Residue replacements in a nanobody against O67189

The target was the protein with UniProt accession O67189, with this sequence: METTIFQFQKTFFTKPPKERVFVLHGEEQYLIRTFLSKLKEKYGENYTVLWGDEISEEEFYTALSETSIFGGSKEKAVVIYNFGDFLKKLGRKKKEKERLIKVLRNVKSNYVFIVYDAKLQKQELSSEPLKSVASFGGIVVANRLSKERIKQLVLKKFKEKGINVENDALEYLLQLTGYNLMELKLEVEKLIDYASEKKILTLDEVKRVAFSVSENVNVFEFVDLLLLKDYEKALKVLDSLISFGIHPLQIMKILSSYALKLYTLKRLEEKGEDLNKAMESVGIKNNFLKMKFKSYLKANSKEDLKNLILSLQRIDAFSKLYFQDTVQLLRDFLTSRLEREVVKNTSHGG

The modelled site was mostly helical, combining hydrophobic side chains with many lysines, an arginine and several glutamates. The binder was a nanobody with three binding loops, CDR1 to CDR3, and it began as: QLQLVETGGGLVKPGGSLRLSCVVSGFTFSSYEMAWVRQAPGKELEWVSSISSSGDYIYYEDSVKGRFTISTDNAKNTLYLQMSSLKPEDTAVYYCARDDMWSGSPFDYWGQGTQVTVSS

Here is the predicted structure of the unmutated complex.
Amino acid sequence: METTIFQFQKTFFTKPPKERVFVLHGEEQYLIRTFLSKLKEKYGENYTVLWGDEISEEEFYTALSETSIFGGSKEKAVVIYNFGDFLKKLGRKKKEKERLIKVLRNVKSNYVFIVYDAKLQKQELSSEPLKSVASFGGIVVANRLSKERIKQLVLKKFKEKGINVENDALEYLLQLTGYNLMELKLEVEKLIDYASEKKILTLDEVKRVAFSVSENVNVFEFVDLLLLKDYEKALKVLDSLISFGIHPLQIMKILSSYALKLYTLKRLEEKGEDLNKAMESVGIKNNFLKMKFKSYLKANSKEDLKNLILSLQRIDAFSKLYFQDTVQLLRDFLTSRLEREVVKNTSHGG
Amino acid sequence: QLQLVETGGGLVKPGGSLRLSCVVSGFTFSSYEMAWVRQAPGKELEWVSSISSSGDYIYYEDSVKGRFTISTDNAKNTLYLQMSSLKPEDTAVYYCARDDMWSGSPFDYWGQGTQVTVSS
Repeated sequence: METTIFQFQKTFFTKPPKERVFVLHGEEQYLIRTFLSKLKEKYGENYTVLWGDEISEEEFYTALSETSIFGGSKEKAVVIYNFGDFLKKLGRKKKEKERLIKVLRNVKSNYVFIVYDAKLQKQELSSEPLKSVASFGGIVVANRLSKERIKQLVLKKFKEKGINVENDALEYLLQLTGYNLMELKLEVEKLIDYASEKKILTLDEVKRVAFSVSENVNVFEFVDLLLLKDYEKALKVLDSLISFGIHPLQIMKILSSYALKLYTLKRLEEKGEDLNKAMESVGIKNNFLKMKFKSYLKANSKEDLKNLILSLQRIDAFSKLYFQDTVQLLRDFLTSRLEREVVKNTSHGG
Repeated sequence: QLQLVETGGGLVKPGGSLRLSCVVSGFTFSSYEMAWVRQAPGKELEWVSSISSSGDYIYYEDSVKGRFTISTDNAKNTLYLQMSSLKPEDTAVYYCARDDMWSGSPFDYWGQGTQVTVSS
């Protein structure tokens, strides 16, 4: 079957389909992330993530066939990232590809979600194994939300706080973020804090505050330093942010958003995609942001970005499940990274 | 049990009117933003209108502004869509949905839908 992510979400969480294998792809990656977040809430400990560039063929097939032994047979949700890299490891041998298709076709107890970080082209969807998945499973596309819908969401948020936003200010903000919901949430929340007393936002104020470095708040400086691997300065900026009362969740949201976009761009570069086009496909349209992201891509390997994402997921999980201090977890992460850099530098001799 | 049930669809001539209803159970209706979303044959889902939990903020897709009116009756846990000046391009299945896009729960619950057909 082929469907959109809203239609799929509507069906999956009310009357689960008979199909067990789904491909998720599209331009609106925010919608895929929110679906997977809801999926993780539903499945809890039965939610499993596989990284196609890390796992062996045997580990992959074992994970697809595993079932819960205790508490009765419970289905699992198996989420696969980097499926293209897994396919590369299989090579071009017909027997290996036929085995993969057979295993996917015969998934009976679990749900399997093959997650792509961009919209797939017709050629990719027409190629095996995805052609077969479209037959016995489903293809789910997350299309870009309409600009009008995004504009209404942003306008609603300001109005809920009693803030009157001038039309040209609103249009500037929307254009600056490229209608990207993750970026818009961050900028809108900052603008709401700025305008909490005045209740009015003009174009000049949006230009000054959006994407600006606040004298008291410099989350983007922290993210910049971390992504450029200046961990010593990043630690100092983190300490400054906390001393000025910056919410750790804001730090985590921005860093996670950037890390995921960078990882996606890295994969698109490896596929030979034009970098400017790739940046626009993940919602990076602002020239300043394009320049910064180019610098981040030069400083970080695909492996660096994957390890960063995994560390951020661990920090987020420990904060929520064990009520541990997010700030201390971030500090421990940075300290560990700084210690690794010191070890590398001493190997060059002083 | 969370349930959303749409009614009020039917066949109508161009220029006609219909009133859609969505009866909600299983959550506090007044605590959530509600939306009407439609799907024309062979087309993607299209957002039509939203109303805030307070009822104070109402939004429409440009193509329906001035023709459609969204409203609620919190005492009856019911969402309405009054449609007037209907056009053939309004032909679709109309769904009510709960929407909290900003908090990461976009359109997390849906009704079964009601068919609206506009033809001469």

All structures and changes in binding were computed, and none was measured in the lab. Numbering is sequential along each chain, and replacements always refer to the binder.

The first variant, E33D+S50E+M101R+F107E, altered all three loops. The old residues had no assignable contacts, because the starting design could not be placed reliably on the target. The variant ranked just as poorly, and its placement was also uncertain.

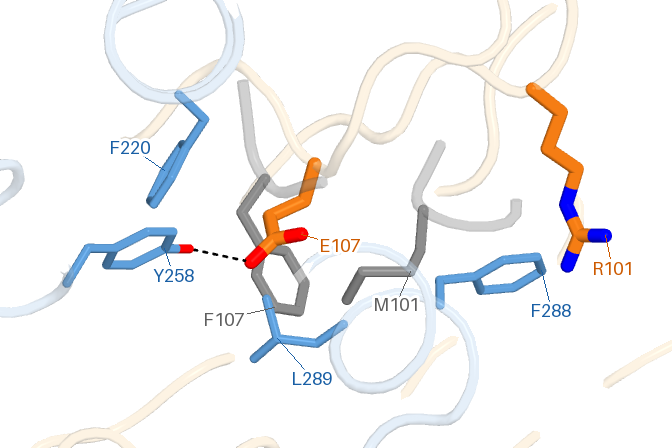
F107E and M101R near target F220, Y258, F288 and L289, with the old binder overlaid on the new pose (old side chains gray, new orange, target residues blue). These views use one predicted model apiece and draw its polar contacts as dashes; the discussion ignores those that don't recur across predictions.

D100E+M101F+S105Y, also made from the starting design, lengthened an acid and added two aromatic rings in CDR3. The predicted effect was neutral, and there was still no dependable interface to interpret.

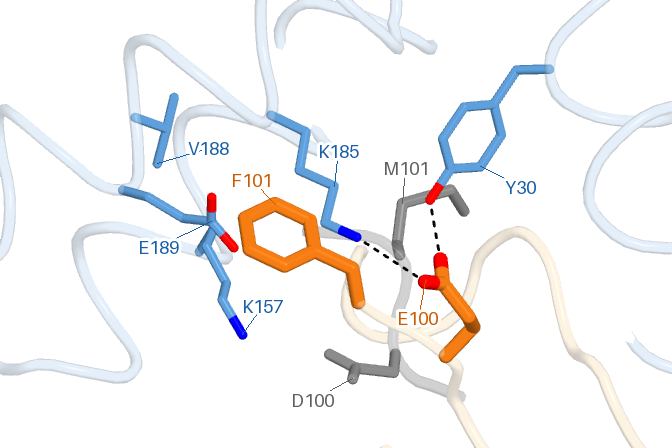
M101F and D100E near target Y30, K157, K185 and E189, with the old binder overlaid on the new pose.

S31D+S50D+I58T+M101F combined the same phenylalanine with replacements in CDR1 and CDR2. It ranked far higher than the start and became the best design so far. Binder D50 formed salt bridges with target R149 and K156. Binder F101 nestled among target Y30, L31, L145, L153 and L181, with a backbone hydrogen bond to Y30. The other two new residues made no consistent contact. An acid between two bases and a ring in a hydrophobic pocket plausibly worked together, since F101 had not sufficed in the previous variant.

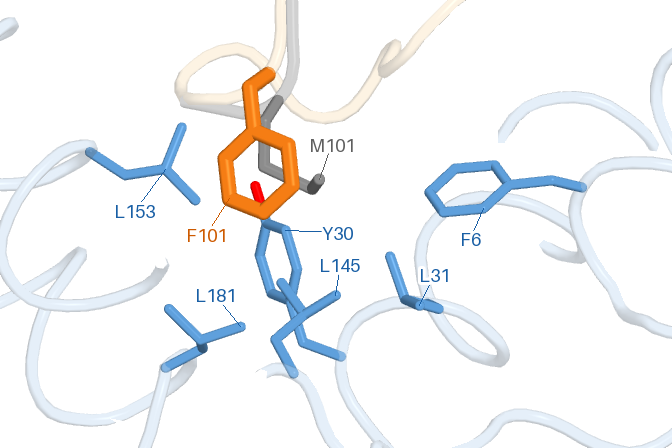
M101F among target F6, Y30, L31, L145, L153 and L181.

Next came S53N+Y57W+F101M+W102V. In CDR2, S53 had grazed target E160, and Y57 had rested on target K156 and K159. In CDR3, F101 had occupied its pocket, while W102 had lain against target L153, V154, K157, L184 and K185 and hydrogen-bonded to the L153 backbone. The predicted effect was strongly negative, and no reliable pose remained. Losing both CDR3 rings was the likeliest cause, though neither was removed alone. Valine has neither the broad surface of tryptophan nor its side-chain hydrogen bond donor.

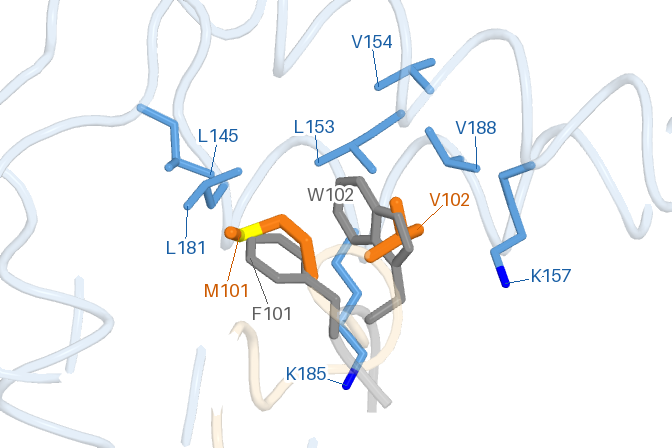
W102V and F101M with target L145, L153, V154, K157, L181 and K185.

S103E+S105E put acids in place of two CDR3 serines that had no lasting contact with the target. This variant was inferior by the score. Its pose was uncertain, so contacts could not explain the decline.

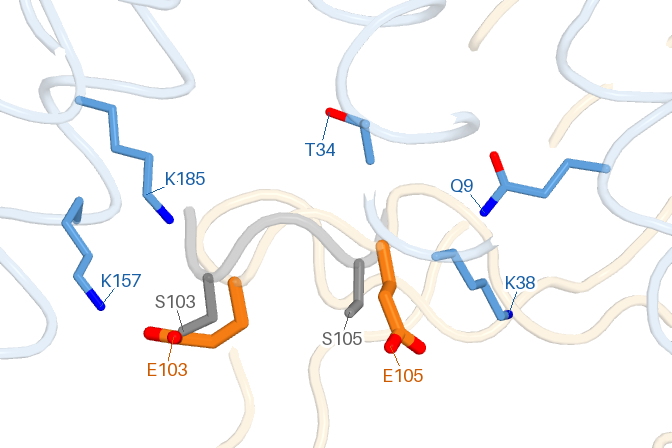
S105E and S103E near target Q9, T34, K38, K157 and K185.

E33Y+S103E paired one of those acids with a CDR1 replacement. Binder E33 had formed a salt bridge with target K156 while lying against the like-charged target E160. The pair was predicted to be tolerated, with little change, and was not carried forward. Y33 leaned on the same two target residues, and E103 formed a salt bridge with target K157 near target E189. Each position thus lost or gained an attraction and a repulsion together, which may have cancelled.

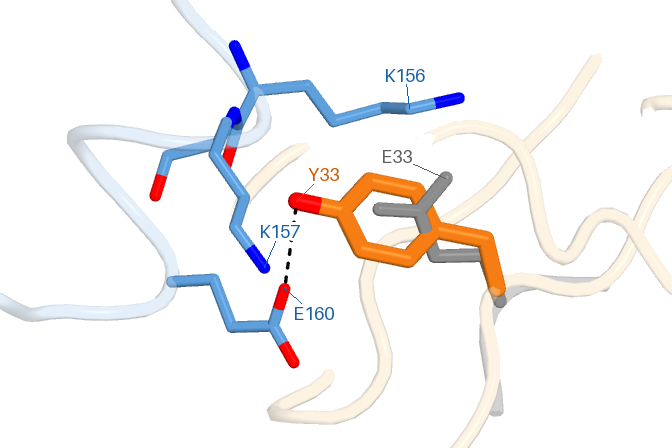
E33Y beside target K156, K157 and E160.

In D62N+S103E, neither framework D62 nor S103 had held a steady target contact. The ranking stayed about level, and the best design so far was retained. N62 found no partner, and E103 again reached target K157 close to E189, suggesting that this salt bridge offered little net benefit here.

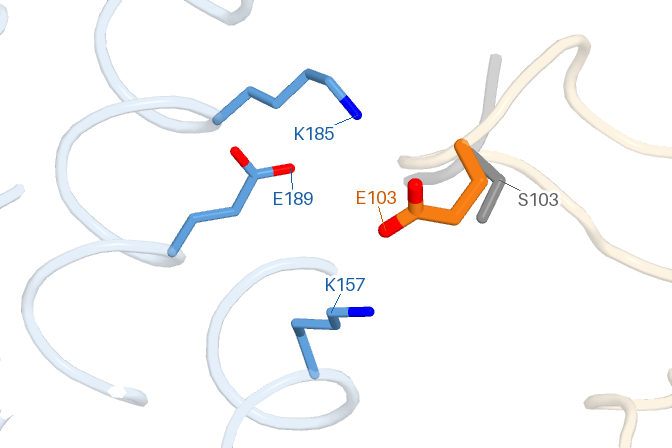
S103E with target K157, K185 and E189.

D50Y alone replaced the acid that had bridged target R149 and K156. It was predicted to be severely damaging, and the binder could no longer be placed with confidence. The lost charge, the added bulk or both were probably responsible.

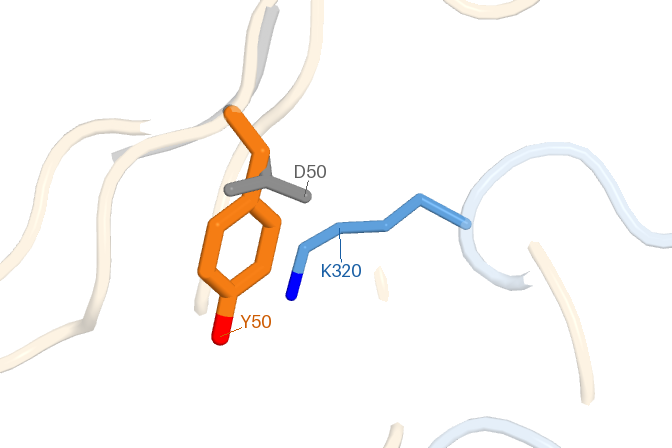
D50Y near target K320, with the old binder overlaid on the new pose.

E33Q+S53R+S103E+S105T changed the acid between target K156 and E160, the serine brushing E160, and the two unengaged CDR3 serines. The predicted effect was strongly positive, and all four were carried forward. Q33 hydrogen-bonded to target K156, while R53 and E103 formed salt bridges with target E160 and K157, respectively. T105 settled against target T34 and K38. Offering E160 an opposite charge while removing a like one was a plausible source of the gain, although no replacement was isolated.

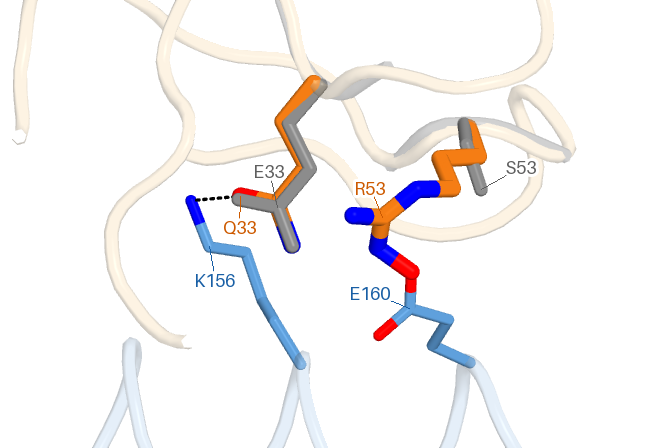
E33Q and S53R beside target K156 and E160.

D31S+Q33E+G104D restored two original CDR1 residues and added a CDR3 acid. D31 had lacked a stable partner, Q33 had bonded to target K156, and G104 had only skimmed target T34. The variant ranked lower. E33 regained its salt bridge and its closeness to target E160. D104 touched target T34, hydrogen-bonded to Y30 and paired with K185, and binder D99 reached target R149. However, binder E103 lost target K157 and binder T105 lost target K38, so replacing the flexible glycine may have shifted the loop unfavorably.

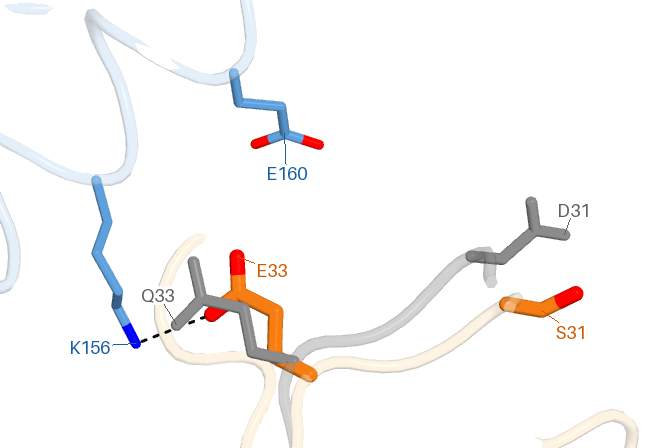
Q33E and D31S with target K156 and E160.

D31S+D56E+T105I changed two acids without regular target contacts and the threonine lying on target T34 and K38. The predicted effect was negative. S31 and E56 remained unengaged, and I105 touched only K38. The contacts offered no clear explanation beyond the loss of T34.

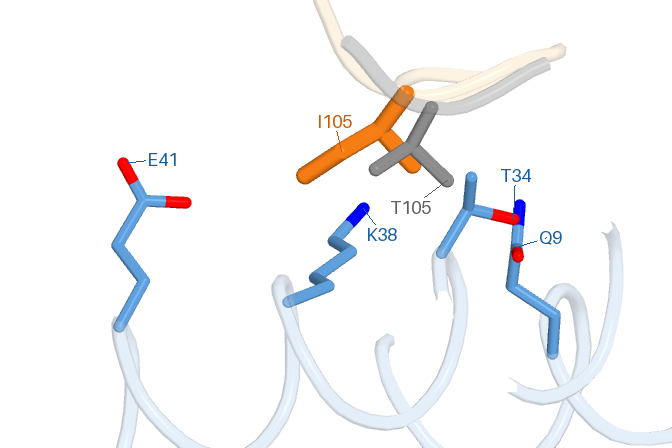
T105I near target Q9, T34, K38 and E41.

D31S+Q33E+Y57T+T105I repeated two of those replacements and also changed Q33, bonded to target K156, and Y57, resting on target K159. It was superior by the score and became the best design so far. E33 paired with K156 despite nearby target E160, T57 kept the K159 contact, and I105 lay on target K38. Binder E103 was again near target E189. Only Y57T had not appeared in a lower-ranking variant, which hinted that a smaller side chain suited this position, but the contacts did not explain the gain.

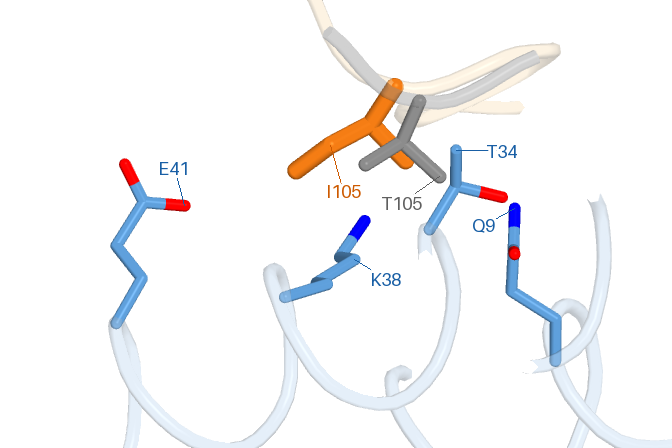
T105I alongside target Q9, T34, K38 and E41.

S52T+T57Y enlarged two CDR2 residues, of which S52 had no consistent contact and T57 had touched target K159. It ranked lower than the best design so far. T52 pressed on target K156 and E160, Y57 kept K159, and binder D99 gained salt bridges to target R149 and K156. Meanwhile, binder R53 traded its E160 salt bridge for a backbone hydrogen bond, and binder W47 and W102 lost target L153 and L181, respectively. The extra bulk may have displaced more useful contacts.

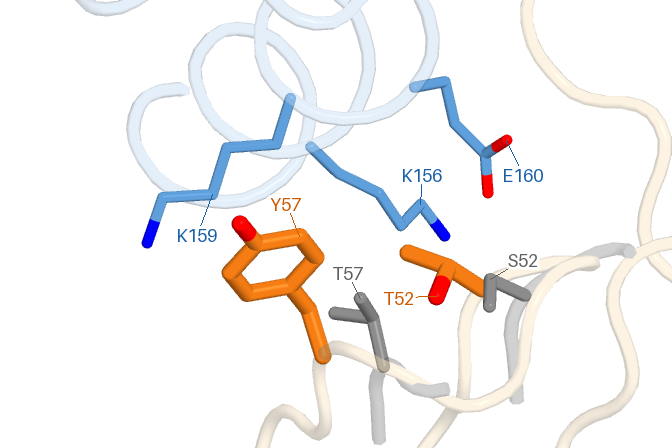
T57Y and S52T beside target K156, K159 and E160.

D50W put a large ring in place of the aspartate paired with target R149 and K156. The variant was far inferior by the score. W50 lay against target R149, L153 and K156 but could form no salt bridges. New hydrogen bonds arose from binder W47, T57 and Y59, while R53 lost its bridge to target E160, Q39 its bond to target Q7, and W47 its contact with L153. Together with D50Y, this suggested that aromatic packing could not substitute for a small acid here.

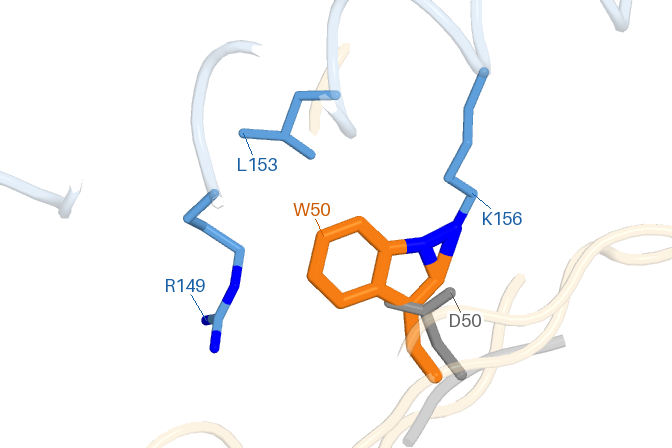
D50W with target R149, L153 and K156.

E103L+I105T replaced the acid paired with target K157 near E189, and the isoleucine on target K38. It was predicted to be highly damaging, and no trustworthy pose emerged. Since T105 had served in an earlier best design, suspicion fell on placing leucine among charged residues. Serine had been acceptable at 103, so the lost salt bridge was probably not the whole cause.

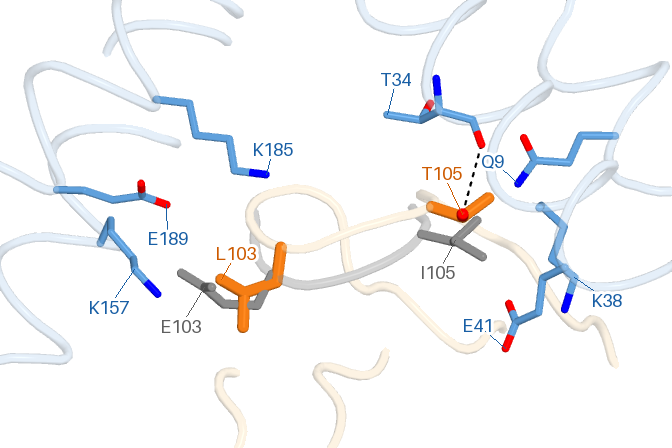
I105T and E103L near target T34, K38, K157, K185 and E189.

The best design overall came from the D31S+Q33E+Y57T+T105I variant and differed from the start by S50D+S53R+Y57T+I58T+M101F+S103E+S105I. It ranked far higher than the start, with a moderately confident predicted interface. Its sequence was: QLQLVETGGGLVKPGGSLRLSCVVSGFTFSSYEMAWVRQAPGKELEWVSDISRSGDTTYYEDSVKGRFTISTDNAKNTLYLQMSSLKPEDTAVYYCARDDFWEGIPFDYWGQGTQVTVSS

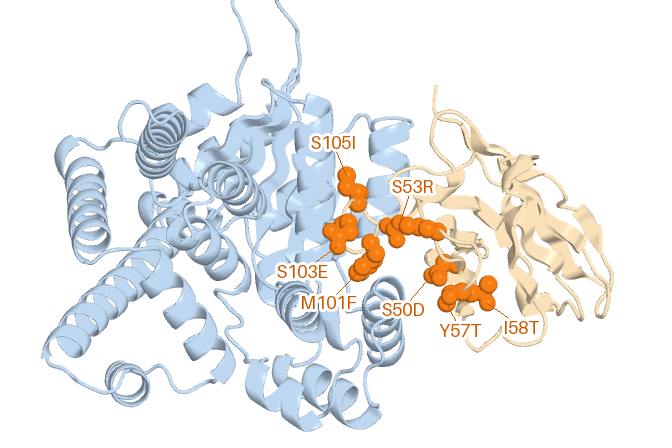
The final complex, with the target pale blue, the binder pale orange and side chains that differ from the start as orange spheres.

The predictions favored a hydrophobic anchor bordered by matched charges. The binder's aromatic F101 and W102 covered the target patch around Y30, L153 and L181. A small acid at binder position 50, facing target R149 and K156, had the most direct support. Arginine at 53 complemented target E160 and glutamate at 103 complemented target K157, although their benefit appeared only in combination. Binder position 33 accepted glutamate, glutamine or tyrosine, while the leading designs had threonine or isoleucine at 105 and the best had threonine at 57. Binder framework residues Q39, L45, Y95 and W110, with P106 and F107 in CDR3, extended the interface over target F6, Q7, Q9 and K10.

The predictions disfavored large aromatics at binder position 50 and, less conclusively, loss of the rings at 101 and 102, leucine at 103, acids at 104 or 105, and added bulk at 52 and 57. New contacts often failed to improve predicted binding when they came at the expense of established ones.